The target is the molecular chaperone Hsp33 from Alphaproteobacteria, possibly one domain of it: MDNISLPYKIENVSAHGRVVRLGSVINEIIMRHDYPEAVSALLGEAVVLTAMLASSMKFEGRFVVQTQSTGPVSMLICDARSDGSLRGYAKLDKEAFAALGESPSQQDMLGTGHIAFTVDQGTDMENYQGIVPLEDNLLAAALAYFDGSEQVLTHLKLTAMPLFRPGGDMEWRAGGIMIQQTALQGGSDTSRTSTQDDWVRMQTLMETTGPDELLDPELSPEQLVYRLYNEDGVRVFDVKDFSFNCGCSRTRIENMLNSFPEEDILSMQEEGQVTVTCEFCNEVYQFDAQSFKEVPIN

The starting design is an 80-residue minibinder: MRRPRIYEFENERRKRPRPAIFFGEPSEWQLRIVRRLLERFPDAQVFAESDDDEDEITIGLPSDDDDGELSYYRIRRRRR

The two are predicted to dock like this:
Amino acid sequence: MDNISLPYKIENVSAHGRVVRLGSVINEIIMRHDYPEAVSALLGEAVVLTAMLASSMKFEGRFVVQTQSTGPVSMLICDARSDGSLRGYAKLDKEAFAALGESPSQQDMLGTGHIAFTVDQGTDMENYQGIVPLEDNLLAAALAYFDGSEQVLTHLKLTAMPLFRPGGDMEWRAGGIMIQQTALQGGSDTSRTSTQDDWVRMQTLMETTGPDELLDPELSPEQLVYRLYNEDGVRVFDVKDFSFNCGCSRTRIENMLNSFPEEDILSMQEEGQVTVTCEFCNEVYQFDAQSFKEVPIN
Amino acid sequence: MRRPRIYEFENERRKRPRPAIFFGEPSEWQLRIVRRLLERFPDAQVFAESDDDEDEITIGLPSDDDDGELSYYRIRRRRR
Repeated sequence: MDNISLPYKIENVSAHGRVVRLGSVINEIIMRHDYPEAVSALLGEAVVLTAMLASSMKFEGRFVVQTQSTGPVSMLICDARSDGSLRGYAKLDKEAFAALGESPSQQDMLGTGHIAFTVDQGTDMENYQGIVPLEDNLLAAALAYFDGSEQVLTHLKLTAMPLFRPGGDMEWRAGGIMIQQTALQGGSDTSRTSTQDDWVRMQTLMETTGPDELLDPELSPEQLVYRLYNEDGVRVFDVKDFSFNCGCSRTRIENMLNSFPEEDILSMQEEGQVTVTCEFCNEVYQFDAQSFKEVPIN
Repeated sequence: MRRPRIYEFENERRKRPRPAIFFGEPSEWQLRIVRRLLERFPDAQVFAESDDDEDEITIGLPSDDDDGELSYYRIRRRRR
């Protein structure tokens, strides 16, 4: 089962979490672009993180994960709508990226900067935003976010990679797993000591799984969670489904272009065409520059 | 590596305008186009950058569906 978030709870300990698995959705997000493989993997992790966090909250609107940093990947922008729509893109300086050499780390690609987590619930409300520094990678930033904003123990894994099928077809897959310790109220030291031992064991069990299992199309998210935590009693809940939805519109672009004076339209053209590209889906829209004549208001 | 620069533009229709973010020294073309965009679309988010041969503007426009969703559109122009 692909393109889902599967919530789970571990009955015998105060822990819960979710598994995210993206197949066709992440493949479409990535393959509409011509990103280097390392950038595609980075974007795939960012989209998984976005889906994971968005599906763990109750809200109406959209949840945005955005980086801004000094490296060749100067921005990652991903969002998830409460209806399950996902999208994302990377802003890449290809020349600066090529200078990194082979096998760049996430830190090499992102450099120094920040990651913002935004809950956008409509035009009448100010956005809630948590911002943390990018020190090493997306995983570290996500954990710092939880430490600063939610004050819960969190462990998670993210991965994205291309999988090759017999016959040479390649498809991107991305996924992740998160576990959080449920907050406990009380002053018993004995209870806290037992909870710490359980938490260490929950983390240790999660660390036994890798990209092979996280992304395996033949290992369902339910089977994965059962494999990891069956000794502690696992319950799963209804999945949240995701779909790719870019949201771009030729009509919206045309309306935007119609707002410019003719001289500005002409300044945008090459060989008679104004070219506008959607960053999320990489769709290229071309408009005849001569079609944007100013109309007198009488 | 270029540090982002934040530019605020006057907008009579918005009490707290969104800044435009420029990567590198903005060209006169970029400043003019960005000003027009923010005057017409005060809720837009704008990024701009230049490289060796091109000026680029990315604009995040709210969708017509009115839920605060932005779609991002890239416009490029070659420098002379």

The site centres on target strand residues Val276 to Cys278 and the adjoining Glu279, which pair backbone to backbone with binder strand 5. On one side, binder helix 1 covers target Met256 and Phe260. On the other, the binder meets target Met75, Ile77 and Tyr89, and a basic cluster of target Arg62, Arg81 and Arg87. All structures and binding effects here are computed, not measured.

The first mutant is F41Y+G68T+I75L+R76K, and its predicted affinity rises relative to the start. Binder loop residue Tyr41 still lies against target Met256 and adds a hydrogen bond to its backbone. Binder Thr68 trades glycine's backbone hydrogen bond for packing against target Gly61, Arg62, Asp120 and Gln121. On strand 5, Leu75 and Lys76 keep their predecessors' contacts, so the loop changes seem the likelier contributors. This becomes the current lead.

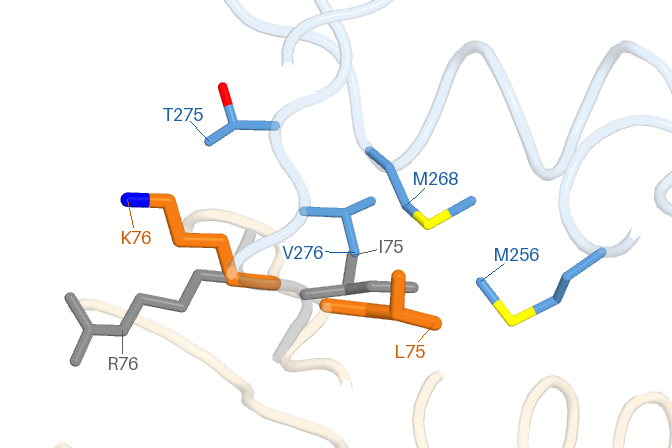
I75L and R76K beside target Met256, Met268, Thr275 and Val276, with old side chains gray, new ones orange and target residues blue. These views use one predicted model apiece and draw its polar contacts as dashes; some don't hold up in repeat predictions, and the text doesn't count them.

It would seem that R3N+R18H+W29L+S63Q leaves predicted affinity lower. Binder His18 loses the salt bridge to target Asp120, and Leu29 in helix 1 gives up tryptophan's hydrogen bond to target Ser267 and its contact with Met268. New hydrogen bonds from binder Gln63 to target Gly247 and Arg252 apparently do not compensate.

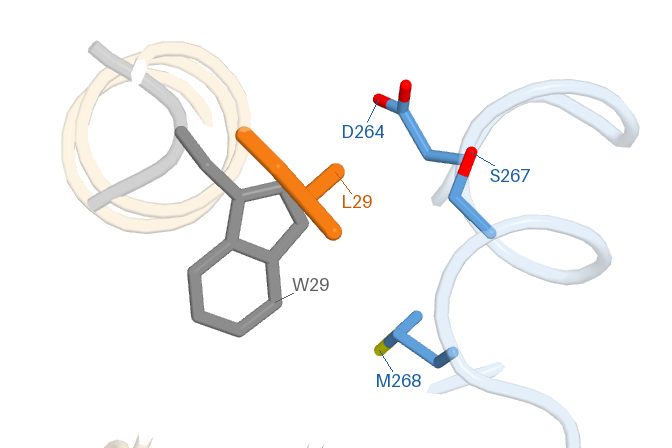
W29L beside target Asp264, Ser267 and Met268.

R16K+D64Q+Y72R versus the current lead: the mutant is predicted to bind more weakly. Binder loop positions 16 and 64 lose salt bridges to target Asp120 and Arg252, respectively. Binder Arg72 keeps tyrosine's partners, but its charge probably suits the largely nonpolar surface of target Ile77, Tyr89 and Phe280 poorly.

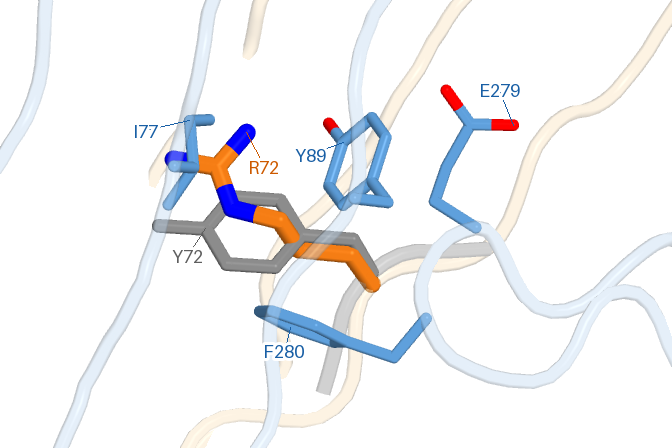
Y72R among target Ile77, Tyr89, Glu279 and Phe280.

Given T68G+Y72W+L75I, modelled binding drops. Two changes restore starting residues: binder Gly68 loses threonine's packing, and Ile75 now holds target Val276 without Met256 or Met268. Binder Trp72 extends to target Met75, but that may not make up for the thinner packing elsewhere.

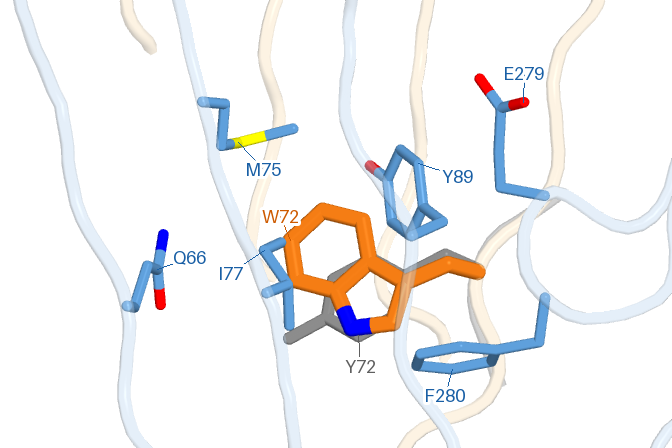
Y72W beside target Met75, Ile77, Tyr89, Glu279 and Phe280.

For R3Q+Y41V+F47L, computed affinity falls relative to the current lead. Binder Val41 loses both the packing and the hydrogen bond at target Met256. On strand 3, Leu47 keeps target Met75 but no longer reaches Ile77. Binder Arg3 was only marginally in contact, so replacing two rings with smaller side chains is the likelier cost.

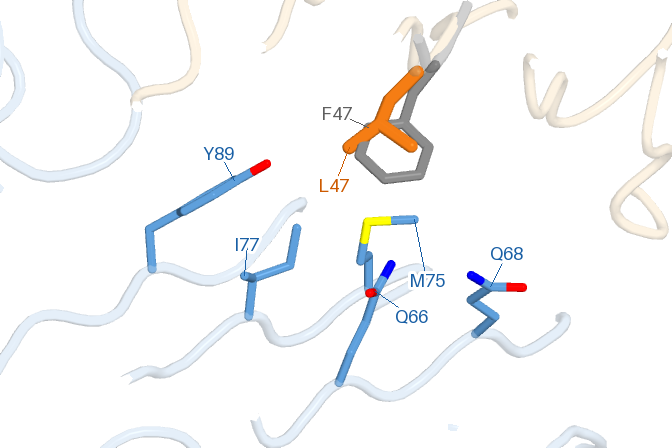
F47L near target Gln66, Met75, Ile77 and Tyr89.

D64A+T68Q+R74L+L75M appears to leave predicted affinity about where it was. Binder Ala64 and Leu74 lose salt bridges to target Arg252 and Glu279, though position 74 keeps its backbone pairing with target Thr277. Binder Gln68 hydrogen bonds to target Arg62, Gly122 and Asn127, while binder Met75 still covers target Met256 and Val276. Gains and losses may cancel, and the current lead stays.

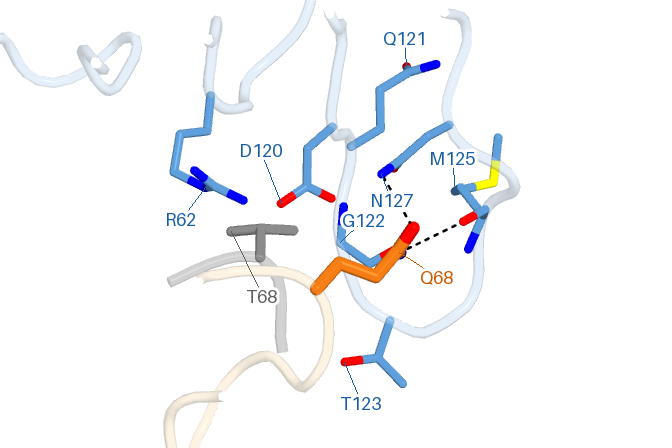
T68Q near target Arg62, Asp120, Gly122 and Asn127.

F23L+I33H+S71W+R74W versus the current lead: predicted binding is far weaker. The binder cannot be placed reliably, so there are no new contacts to interpret. Binder Ile33 had rested on target Phe260, while binder Ser71 and Arg74 bonded to target Gly247 and Thr277. Two bulky tryptophans on the pairing strand, or a polar histidine in the helix, could plausibly disturb docking.

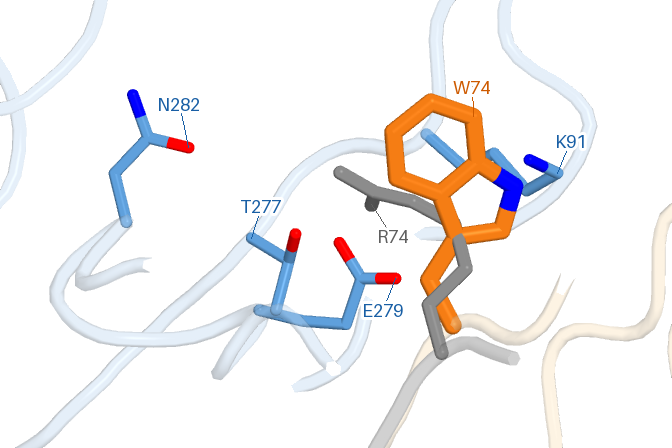
R74W with target Lys91, Thr277, Glu279 and Asn282.

With I33H+F47V+L70Y+K76Y, modelled binding drops sharply. Binder Val47 loses target Ile77, and binder Arg36 comes off target Phe260. Yet binder His33 adds a hydrogen bond to target Asp264, and the new tyrosines reach target Arg62 and Thr275, so the contacts do not explain the size of the drop. I33H also appears in the previous mutant, which makes it a suspect without isolating it.

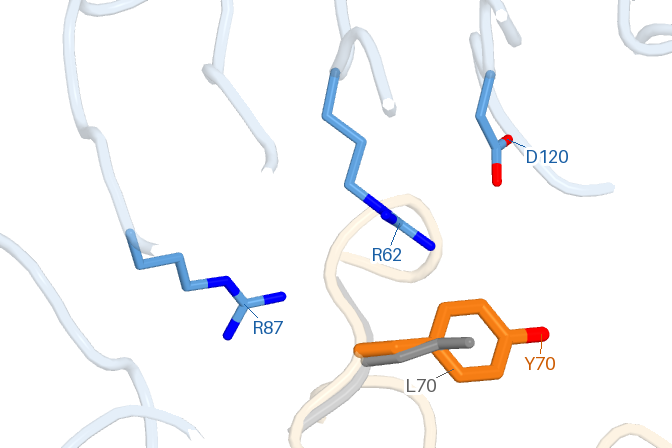
L70Y beside target Arg62, Arg87 and Asp120.

For D43A+D67E+E69D, predicted affinity rises over the current lead. At the start of strand 5, the shorter Asp69 rests against target Arg81 and makes its salt bridge with Arg87 instead. Binder Glu67 preserves the hydrogen bonds to target Thr123, and binder position 43 has no steady contact either way. A better fit to the basic cluster is one plausible reading. All three changes carry forward.

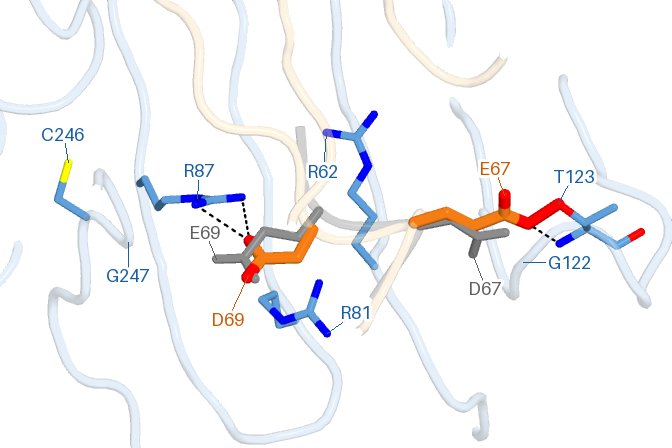
D67E and E69D near target Arg81, Arg87, Gly122 and Thr123.

It would seem that S63P+D64L+Y73F leaves computed affinity lower. Binder Phe73 lacks the hydroxyl that bonded to the backbone of target Ser249, and it also loses target Cys248. Binder Leu64 gives up the salt bridge to target Arg252, and the binder shifts. Since an earlier mutant lost that bridge at no net cost, the missing hydroxyl or a loop stiffened by proline may matter more.

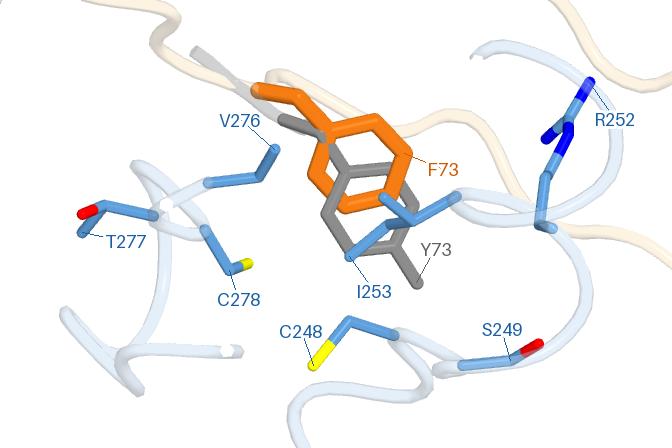
Y73F among target Cys248, Ser249, Arg252, Ile253 and Val276.

F47I+P62N+E67K+Y72F versus the current lead: the mutant is expected to bind more weakly. Every change removes something. Binder Ile47 loses target Ile77, binder Phe72 loses target Tyr89, and binder Asn62 and Lys67 lose hydrogen bonds to target Arg252 and Thr123, respectively. The cost cannot be assigned to any one of them.

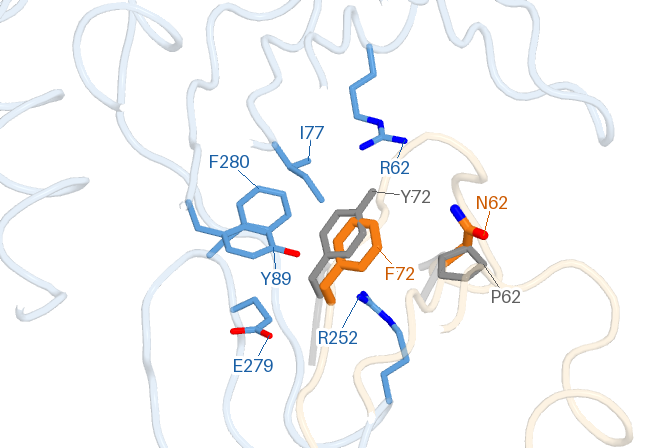
Y72F and P62N near target Ile77, Tyr89, Arg252 and Phe280.

Given L37W+T68E+R77N, predicted binding drops. Binder Glu68 loses threonine's hydrogen bonds to target Arg81 and sets an acid beside target Asp120, which is probably unfavorable. Binder Asn77 only grazes target Ser267. In helix 1, Trp37 keeps target Met256 and Phe260, although its bulk may contribute to a shift in the binder's position.

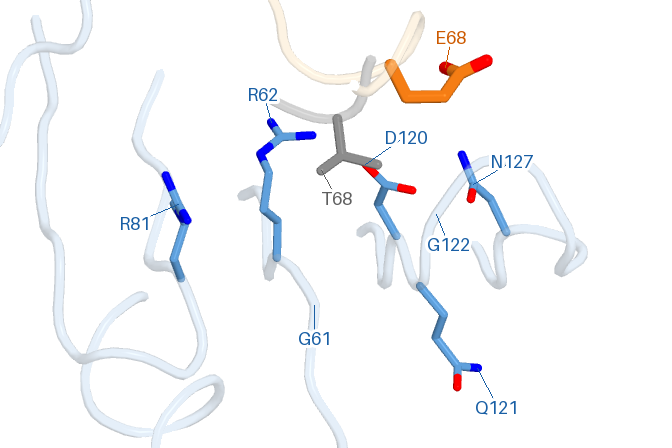
T68E beside target Arg62, Arg81, Asp120 and Gln121.

For Q45E+F47Y+S71V, computed affinity rises relative to the current lead. On strand 3, Glu45 turns a glancing contact into a salt bridge with target Arg62, and Tyr47 keeps the ring against target Met75 and Ile77 while hydrogen bonding to Gln66. Binder Val71 exchanges serine's hydrogen bond for packing against target Gly247 and Cys248. Each could contribute, and this mutant becomes the current lead.

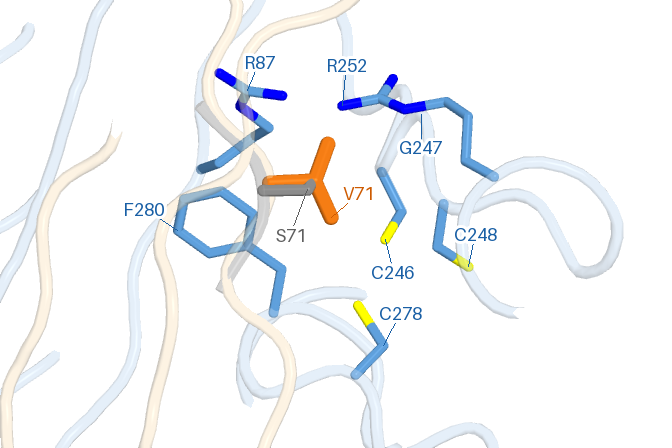
S71V near target Arg87, Gly247, Cys248 and Phe280.

I21Y+L61F+V71F+Y72W appears to leave predicted affinity far lower. Binder Phe61 loses a backbone hydrogen bond to target Arg252, binder Phe71 leaves target Cys248, and binder Trp72 loses tyrosine's hydrogen bond to target Arg62. Binder position 21 stays peripheral. Three enlarged side chains on strands 4 and 5 may crowd the centre of the interface.

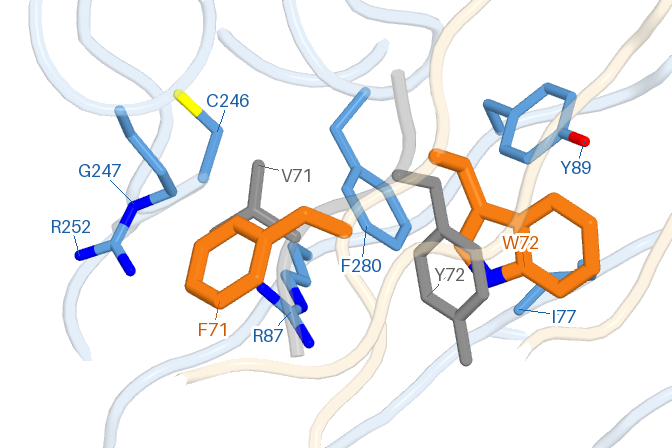
Y72W and V71F beside target Ile77, Tyr89, Gly247, Arg252 and Phe280.

Y7R+Y47F+E67D+V71Q versus the current lead: modelled binding is weaker. Binder Phe47 loses target Gln66 and Ile77, and the binder shifts, with Glu45 no longer bridging to target Arg62. Binder Asp67 loses target Thr123, perhaps because of that shift, since aspartate held it earlier. A hydrogen bond from binder Gln71 to target Arg87 seems insufficient to compensate, and binder Arg7 makes no steady contact.

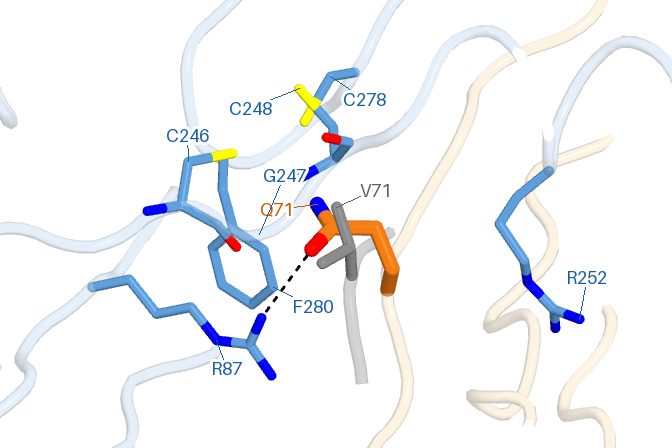
V71Q near target Arg87, Cys248 and Phe280.

With R74M+L75K+K76I, predicted binding drops steeply. Binder Met74 loses both the backbone pairing with target Thr277 and the salt bridge to Glu279. Binder Lys75 abandons leucine's packing against target Met256, Phe260, Met268 and Val276, and the binder moves. A nonpolar residue at binder position 74 was tolerated earlier, so a charge facing this hydrophobic patch is the likelier cause.

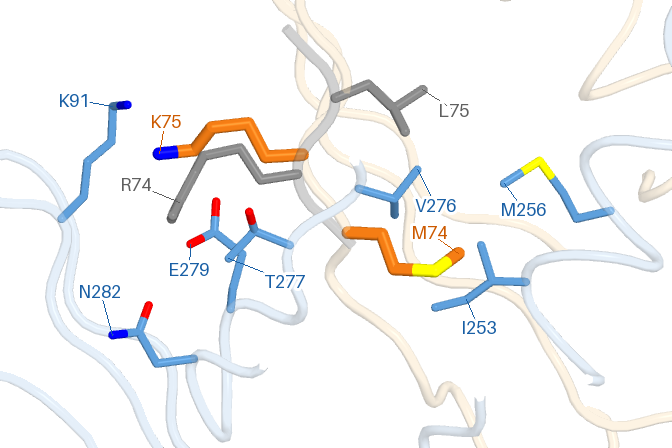
R74M and L75K near target Met256, Val276, Thr277 and Glu279.

The best design overall is the Q45E+F47Y+S71V mutant, which also carries F41Y+G68T+I75L+R76K and D43A+D67E+E69D. It is predicted to bind far better than the start, with a confidently modelled interface: MRRPRIYEFENERRKRPRPAIFFGEPSEWQLRIVRRLLERYPAAEVYAESDDDEDEITIGLPSDDDETDLVYYRLKRRRR

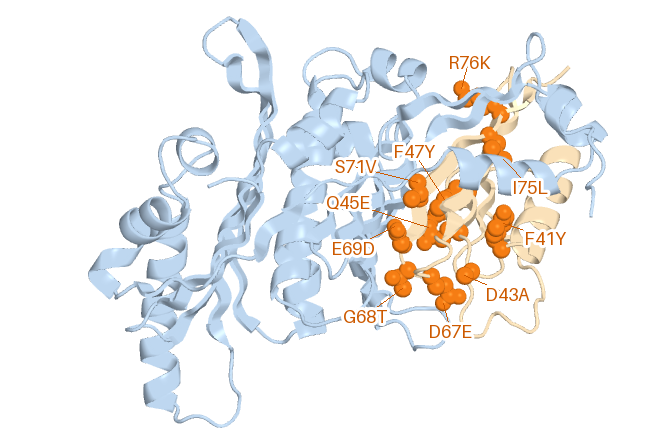
The whole final complex, with the target pale blue, the binder pale orange and side chains that differ from the start as orange spheres.

The predictions favor a binder whose strand 5 stays paired with target Thr277 and Glu279. Along that strand they favor compact Val71, Tyr72 and Tyr73 for both packing and hydrogen bonding, and a nonpolar residue such as Leu75 facing target Met256 and Val276. Binder Ile33, Leu37 and Tyr41 cover the neighbouring hydrophobic surface, while binder Tyr47 spans target Met75, Ile77 and Gln66. Acids at binder positions 45 and 69 suit the target's arginine cluster, with Glu67 and neutral, polar Thr68 in the loop that meets target Asp120 to Thr123.

Because the changes came in groups, each preference is an inference. On that footing, the predictions disfavor aromatic bulk at binder position 71, replacing tyrosine at 72 or 73, smaller aliphatic residues at 41 or 47, histidine at 33, an acid at 68 and a charge at 75.